Engineer: The target is ADP-ribose 1''-phosphate phosphatase from Teratosphaeria: MRPHPPAHAPTTNNSKAIDPPKDTATKPTPPTPSSNPTPSPTPPPPSTTNTTTLQLTEEAGDLFAAPPSTLLIHACNTLGAWSAGIALAFKSHYPLAYKTYASHCQTHTPEQLRGTALLIPPSGGKEKHWIGCLITSRRYGRGRDGRAQILEATGEGMRDFLAQVEDAVGVGEVWMCRVNSGKFRVPWGETRRVLEGVEVAEGCKVREVKVVLGD

The starting minibinder is: DARELLAAFRRGEISAEYYVMLLRRYLREKYGAGSDRLRYLMDRIAAKYLATDDDDELKRFSERLLEEI

Computed backbone of the complex, before any changes:
Amino acid sequence: MRPHPPAHAPTTNNSKAIDPPKDTATKPTPPTPSSNPTPSPTPPPPSTTNTTTLQLTEEAGDLFAAPPSTLLIHACNTLGAWSAGIALAFKSHYPLAYKTYASHCQTHTPEQLRGTALLIPPSGGKEKHWIGCLITSRRYGRGRDGRAQILEATGEGMRDFLAQVEDAVGVGEVWMCRVNSGKFRVPWGETRRVLEGVEVAEGCKVREVKVVLGD
Amino acid sequence: DARELLAAFRRGEISAEYYVMLLRRYLREKYGAGSDRLRYLMDRIAAKYLATDDDDELKRFSERLLEEI
Repeated sequence: MRPHPPAHAPTTNNSKAIDPPKDTATKPTPPTPSSNPTPSPTPPPPSTTNTTTLQLTEEAGDLFAAPPSTLLIHACNTLGAWSAGIALAFKSHYPLAYKTYASHCQTHTPEQLRGTALLIPPSGGKEKHWIGCLITSRRYGRGRDGRAQILEATGEGMRDFLAQVEDAVGVGEVWMCRVNSGKFRVPWGETRRVLEGVEVAEGCKVREVKVVLGD
Repeated sequence: DARELLAAFRRGEISAEYYVMLLRRYLREKYGAGSDRLRYLMDRIAAKYLATDDDDELKRFSERLLEEI
């Protein structure tokens, strides 16, 4: 419906839930339902039968000017900090979503977080976007994960995101920045290739992500 | 488990959007993909959420829906 929930309710709903599932109902289960692979007797002719892969289109624009209900994806560390690069802009635009992310990191170990996604519904008020957090590295600086580990976590996190987004209602388009290309120092082309290798089952509602190139 | 989600929603601890997403995840885990029952229940709660912005209406609908689970 419109940005006027029937009450001031977004604040009330958010203020009641410091970390709504501190008991982790929203913790993406580290073992996703797909982490127990169904043994397929089908030989792997990759993507040549009934599957497609995630489509990425690149466009110039402003990620934060997306229409309401757009889901915005960015890469996150396990420390629960949106403190540099584009993450700082996310924190500035979505302070309530940031509180949700910080609480998520405080209630999980880095091993539980890396390679997963957290989907945060619009928090209300001026925060009209879904926020998708791909958790791709444990930290920055001396403890930063290696490039291969970040790329692996990106693919795992995107698969986890695609599984979770099927449960969300009211998601519009899905947009992202060039994830990992800032403070995690992974060339965008490598991340793009990992993302384009992610399979999307027939019938999934998210099949394309817009990569928004900033100013 | 579903009852706990509804209780949290009734107490205002989670938003309607969060409640609906978590309930649909619970149903997917309970019934498994491909179940006609899952599809029916998932569609019913999504349709109700989209049809109203009144949280009390959604809570009453959810009470009845959970009796079918």

Analyst: Every structure and change in binding we discuss is computed, not measured.

Engineer: If we change the binder's methionine 21 to tryptophan, do we lose affinity?

Analyst: Yes, predicted affinity falls sharply. Met21, on helix 2, lies against the target's Leu119, Pro121, Trp130, Asp167 and Ala168. With tryptophan, no reliable complex emerges, probably because its rigid rings cannot fit where a flexible chain does.

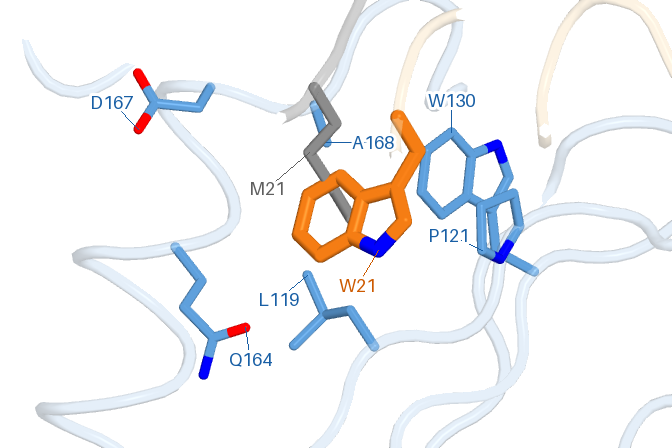
Methionine 21 (gray, old) to tryptophan (orange, new), with target residues in blue, including Leu119, Pro121 and Trp130. Only one of the repeated predictions is pictured each time, with dashes for its possible hydrogen bonds; the text counts only contacts that most of the models share.

Engineer: Does leucine 22 to tyrosine strengthen or weaken the complex?

Analyst: It is predicted to strengthen it, and this mutant becomes the reference. Leu22, on helix 2, has no lasting target contact, while tyrosine just grazes the target's Leu119. The binder also docks differently, so that touch may not explain the gain.

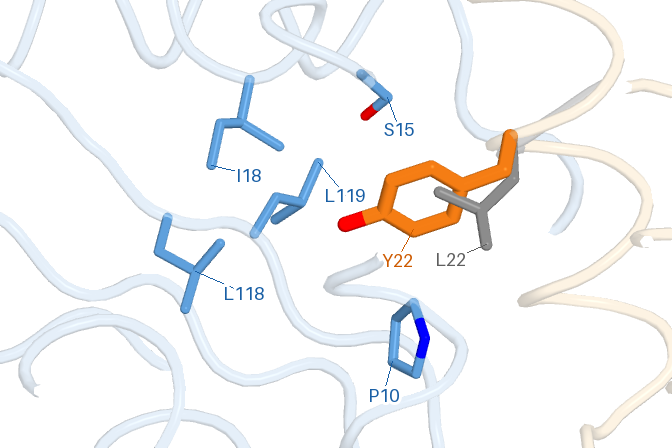
Leucine 22 to tyrosine, with target Leu118 and Leu119.

Engineer: Would arginine 28 to methionine hurt the binder's grip?

Analyst: Yes, it should weaken binding greatly. Arg28, on helix 2, forms a salt bridge with the target's Asp167. Neutral methionine cannot, which likely explains why the docking becomes uncertain.

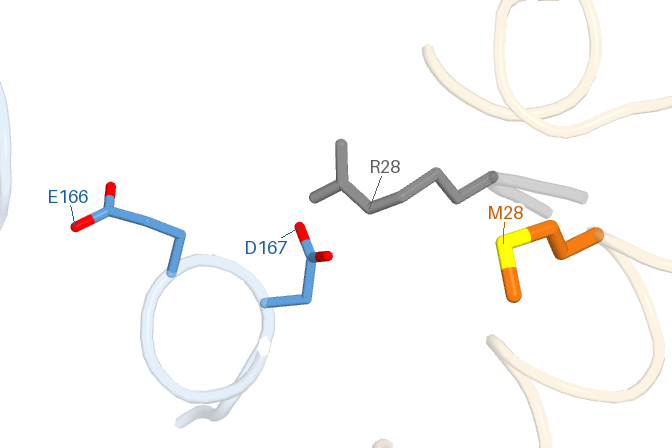
Arginine 28 to methionine, with target Glu166 and Asp167.

Engineer: Estimate whether glutamate 13 to isoleucine, with glutamate 17 to lysine, improves, impairs or maintains binding.

Analyst: It likely impairs it severely, leaving no dependable pose. Glu13 sits in a loop without steady target contact, while Glu17, on helix 2, rests against the target's Pro122 and Trp130. Reversing that charge may be responsible, but the mutations cannot be separated.

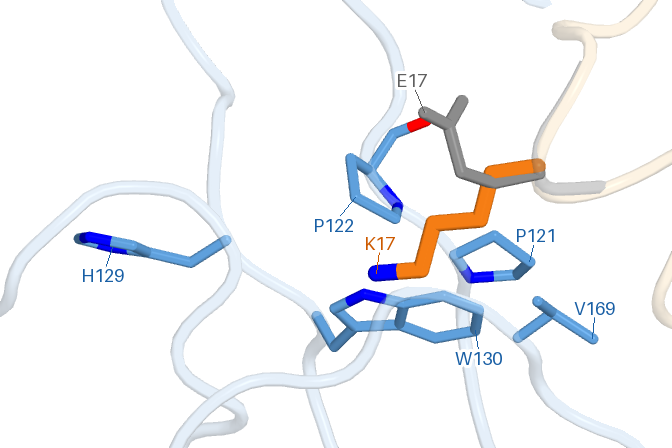
Glutamate 17 to lysine, with target Pro121, Pro122 and Trp130.

Engineer: Tell me whether glutamate 29 to valine gains or loses affinity.

Analyst: It loses predicted affinity, and the pose shifts. Neither side chain at this helix 2 position holds a target contact, so contacts don't explain it. Valine's poorer fit in helices might contribute.

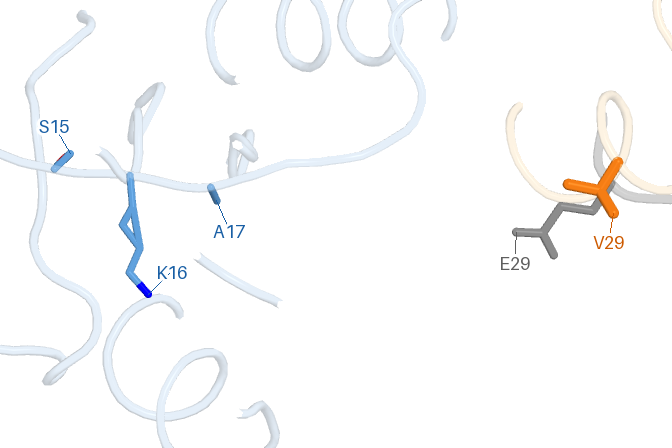
Glutamate 29 to valine, with target Ser15, Lys16 and Ala17.

Engineer: If we change glutamate 17 to aspartate and tyrosine 49 to arginine, do we lose affinity?

Analyst: No, we are predicted to gain it, and both mutations enter the reference. Asp17 still meets the target's Pro122 and Trp130, and Arg49, on helix 3, takes over tyrosine's contact with target Val169. The pose shifts, and the binder's Arg25 gains a salt bridge to Asp167. That may be the benefit, though neither mutation can claim it alone.

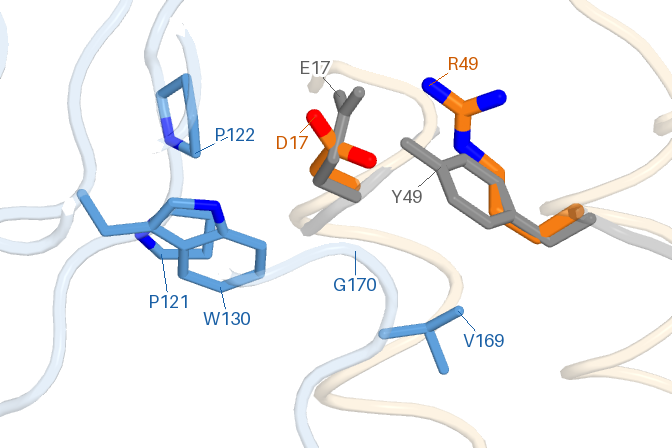
Glutamate 17 to aspartate and tyrosine 49 to arginine, with target Pro122, Trp130 and Val169.

Engineer: Does valine 20 to asparagine strengthen or weaken the complex?

Analyst: It weakens the modelled complex greatly, and no convincing placement remains. Val20, on helix 2, presses against the target's Val169. A polar amide is presumably a poor partner for that hydrophobic side chain.

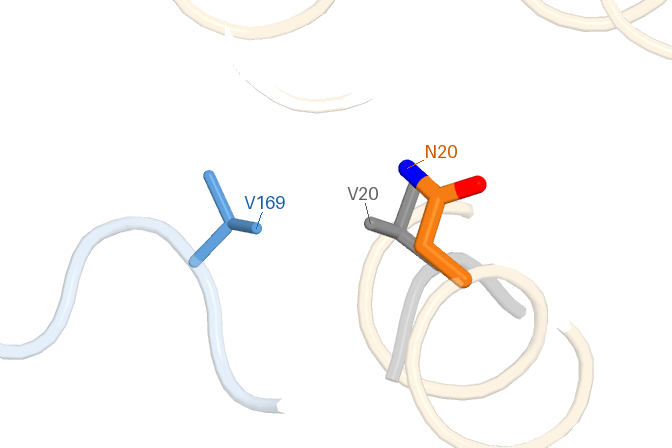
Valine 20 to asparagine, with target Val169.

Engineer: Would arginine 25 to methionine hurt the grip?

Analyst: Yes, a large loss is expected, with no trustworthy docking. From helix 2, Arg25 hydrogen-bonds to the target's Gln164 and pairs with Asp167. Methionine offers neither charge nor hydrogen-bond donors, so length alone seems insufficient.

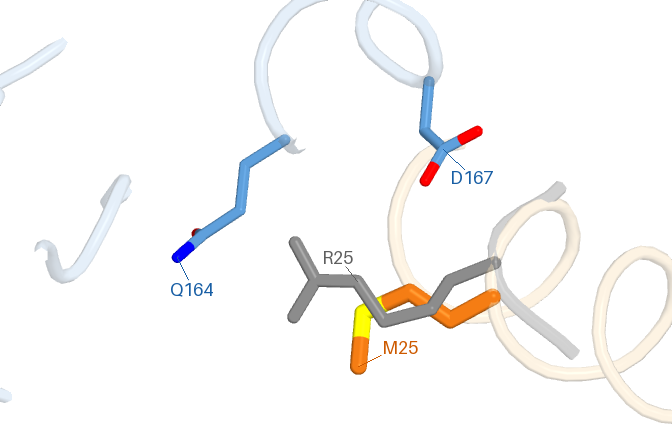
Arginine 25 to methionine, with target Gln164 and Asp167.

Engineer: How do you estimate binding responds to serine 15 to proline plus alanine 46 to methionine?

Analyst: It is likely much impaired, and the pose is unresolved. Ser15, in a loop, brushes the target's Pro122, and Ala46, on helix 3, sits against Val169. Proline could distort the loop, or methionine could crowd Val169.

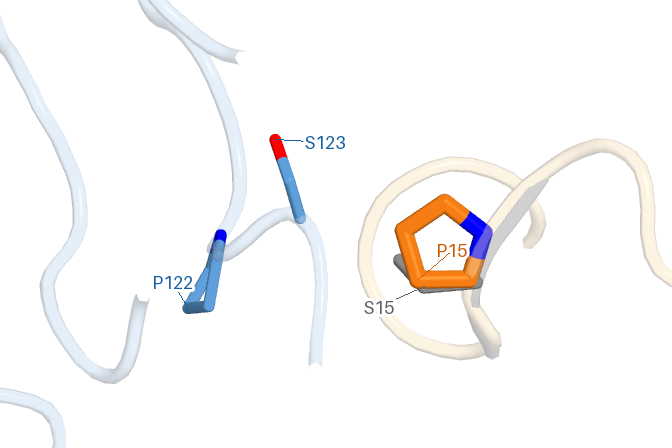
Serine 15 to proline, with target Pro122 and Ser123.

Engineer: Does arginine 49 to glutamine, with leucine 50 to phenylalanine, gain or lose affinity?

Analyst: It loses a great deal in the prediction. Both original helix 3 residues contact the target's Val169, and the mutant finds no reliable position. Either the shorter, neutral glutamine or the bulkier phenylalanine could disrupt that packing.

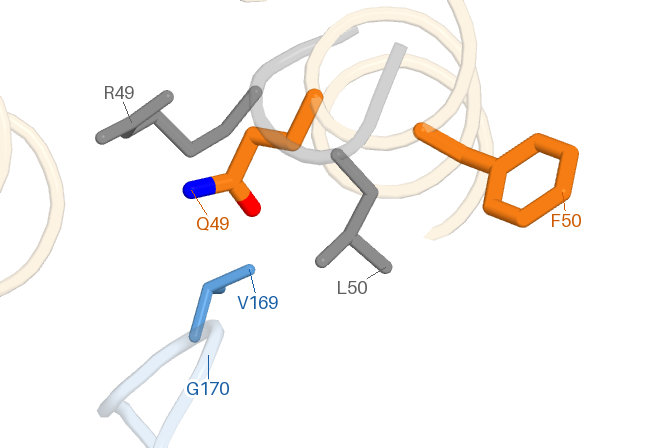
Arginine 49 to glutamine and leucine 50 to phenylalanine, with target Val169 and Gly170.

Engineer: If we change arginine 49 to methionine, do we lose affinity?

Analyst: Yes, computed affinity drops steeply, and the docking is uncertain. Methionine ought to suit the target's Val169, so that contact doesn't explain it. Tyrosine and arginine both support a complex, perhaps because each combines a long reach with a polar tip.

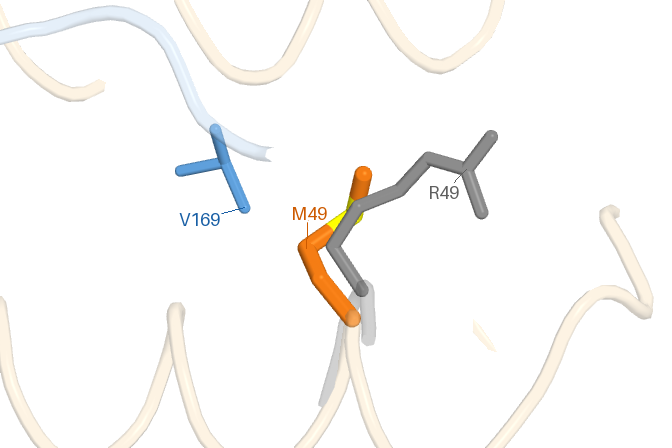
Arginine 49 to methionine, with target Val169.

Engineer: Does arginine 24 to lysine, with leucine 50 to asparagine, strengthen or weaken the complex?

Analyst: It should weaken it greatly; no credible pose survives. Arg24, on helix 2, hydrogen-bonds to the backbone of the target's Glu166 and Asp167 and lies against Val169, despite the like charge of target Lys205 nearby. Lysine may not reproduce those bonds, but asparagine also removes a hydrophobic partner for Val169, so the cause is ambiguous.

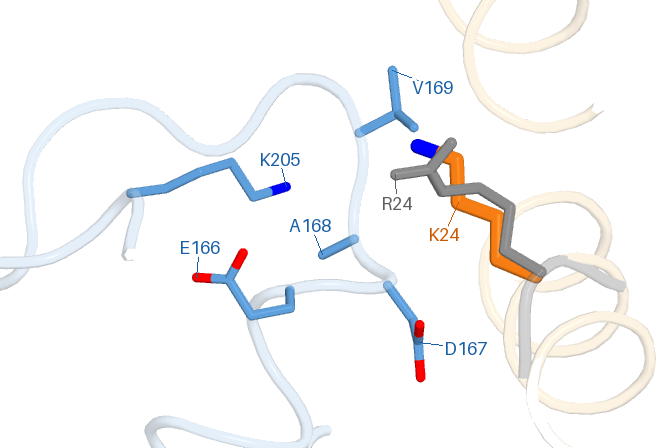
Arginine 24 to lysine, with target Glu166, Asp167, Val169 and Lys205.

Engineer: Would tyrosine 22 to asparagine, with arginine 25 to asparagine, hurt the grip?

Analyst: Yes, predicted binding is far weaker, without a settled pose. Tyr22 only skims the target's Leu118 and Leu119, whereas Arg25 binds Gln164 and Asp167. Since replacing Arg25 alone is already costly, losing it could suffice, though Asn22 may contribute.

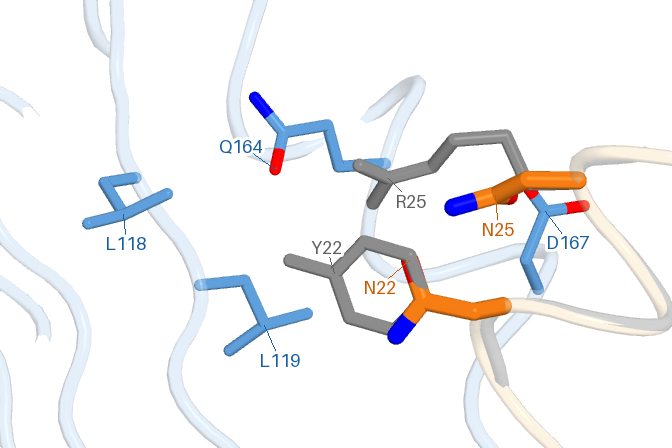
Tyrosine 22 and arginine 25 to asparagine, with target Leu118, Leu119, Gln164 and Asp167.

Engineer: What is your estimate for aspartate 17 to glutamate together with tyrosine 22 to valine?

Analyst: It likely impairs binding heavily. In a shifted pose, Glu17 keeps the target's Pro122 and Trp130 and adds Pro121, while Val22 loses tyrosine's light contact with Leu118 and Leu119. Earlier references tolerate Glu17, which casts suspicion on valine without isolating it.

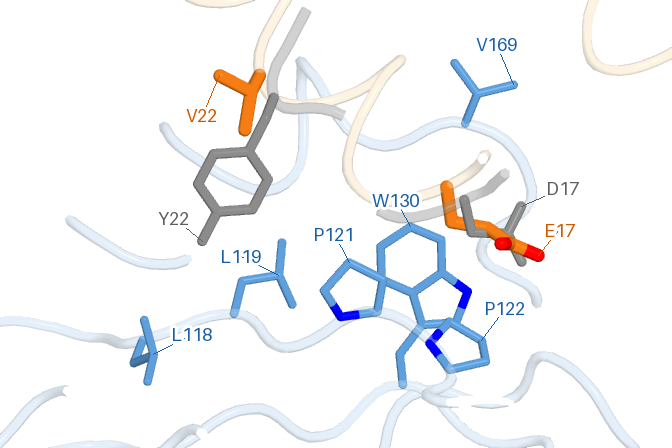
Aspartate 17 to glutamate and tyrosine 22 to valine, with target Leu119, Pro121, Pro122 and Trp130.

Engineer: Tell me whether alanine 46 to leucine gains or loses affinity.

Analyst: It loses much of its predicted affinity, and no firm pose remains. Ala46 already touches the target's Val169, so there is probably no room for more. That also fits the earlier mutant carrying methionine here.

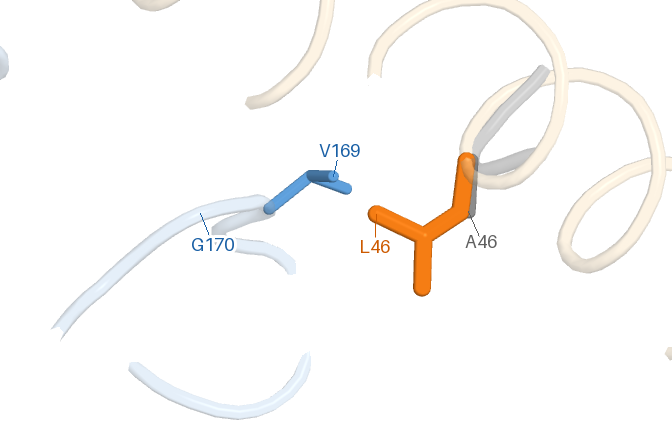
Alanine 46 to leucine, with target Val169 and Gly170.

Engineer: If we change leucine 38 to alanine, do we lose affinity?

Analyst: No, a gain is predicted, and this becomes the reference. Neither residue at this helix 3 position makes steady target contact, so the contacts offer no explanation. An effect on the binder's own fold is possible.

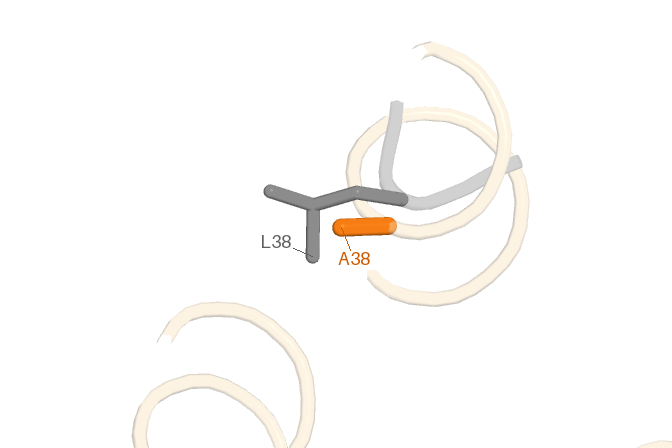
Leucine 38 to alanine, with no target residue close enough to be drawn.

Engineer: Does serine 15 to tyrosine strengthen or weaken the complex?

Analyst: Neither; predicted binding is about the same, so we keep serine. In the current reference, Ser15 hydrogen-bonds to the backbone of the target's Pro122. As the pose shifts, tyrosine bonds to Pro121's backbone instead and lies along Pro121, Pro122 and Ser123. The extra contact brings no evident benefit.

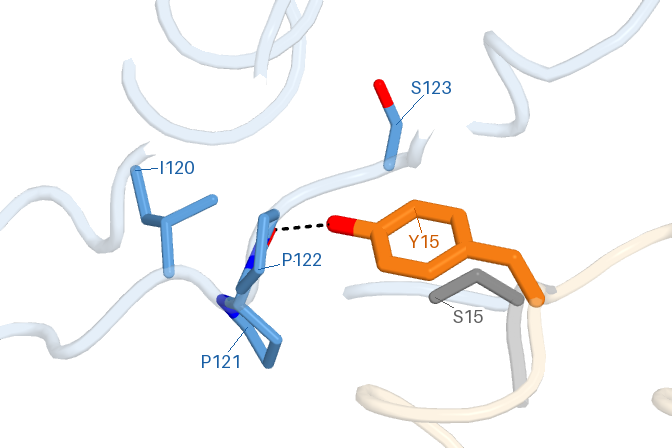
Serine 15 to tyrosine, with target Pro121, Pro122 and Ser123.

Engineer: Which design comes out best overall?

Analyst: The one combining leucine 22 to tyrosine, glutamate 17 to aspartate, tyrosine 49 to arginine and leucine 38 to alanine. It is predicted to bind far better than the start, with a confidently modelled interface. Its sequence is: DARELLAAFRRGEISADYYVMYLRRYLREKYGAGSDRARYLMDRIAAKRLATDDDDELKRFSERLLEEI

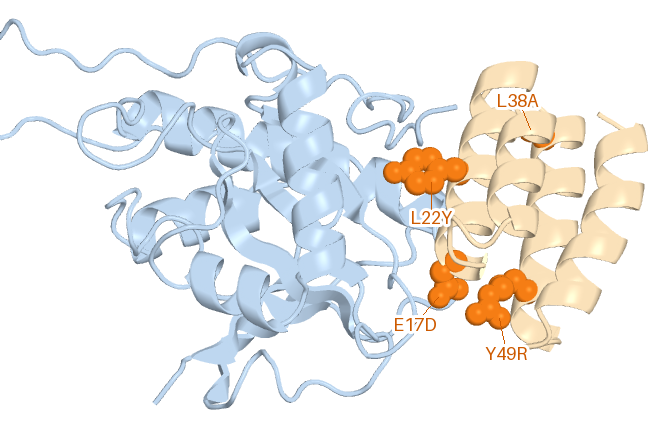
The whole final complex, with the target pale blue, the binder pale orange and side chains that differ from the start as orange spheres.

Engineer: What does this target want from a binder?

Analyst: The predictions favor arginines around the target's helical Asp167. The binder's Arg25 and Arg28 form salt bridges to it, with Arg28 also hydrogen-bonding to target Thr11, while Arg24 bonds to the backbone of Glu166 and Asp167.

Around the target's loop residue Val169, they favor a close fit: hydrophobic Val20 and Leu50, small Ala46, and long, polar-tipped Arg49. Flexible Met21 spans the target's Leu119, Pro121, Asp167 and Ala168. Nearby, the binder's Tyr18 meets Pro121, Asp17 meets Pro122 and Trp130, and Tyr22 now rests on Pro5. Position 15 accepts serine or tyrosine, and position 38, outside the interface, favors alanine over leucine.

They argue against removing the charge at binder positions 25 or 28, adding bulk at 21 or 46, making 20 polar, or placing methionine at 49 or valine at 29.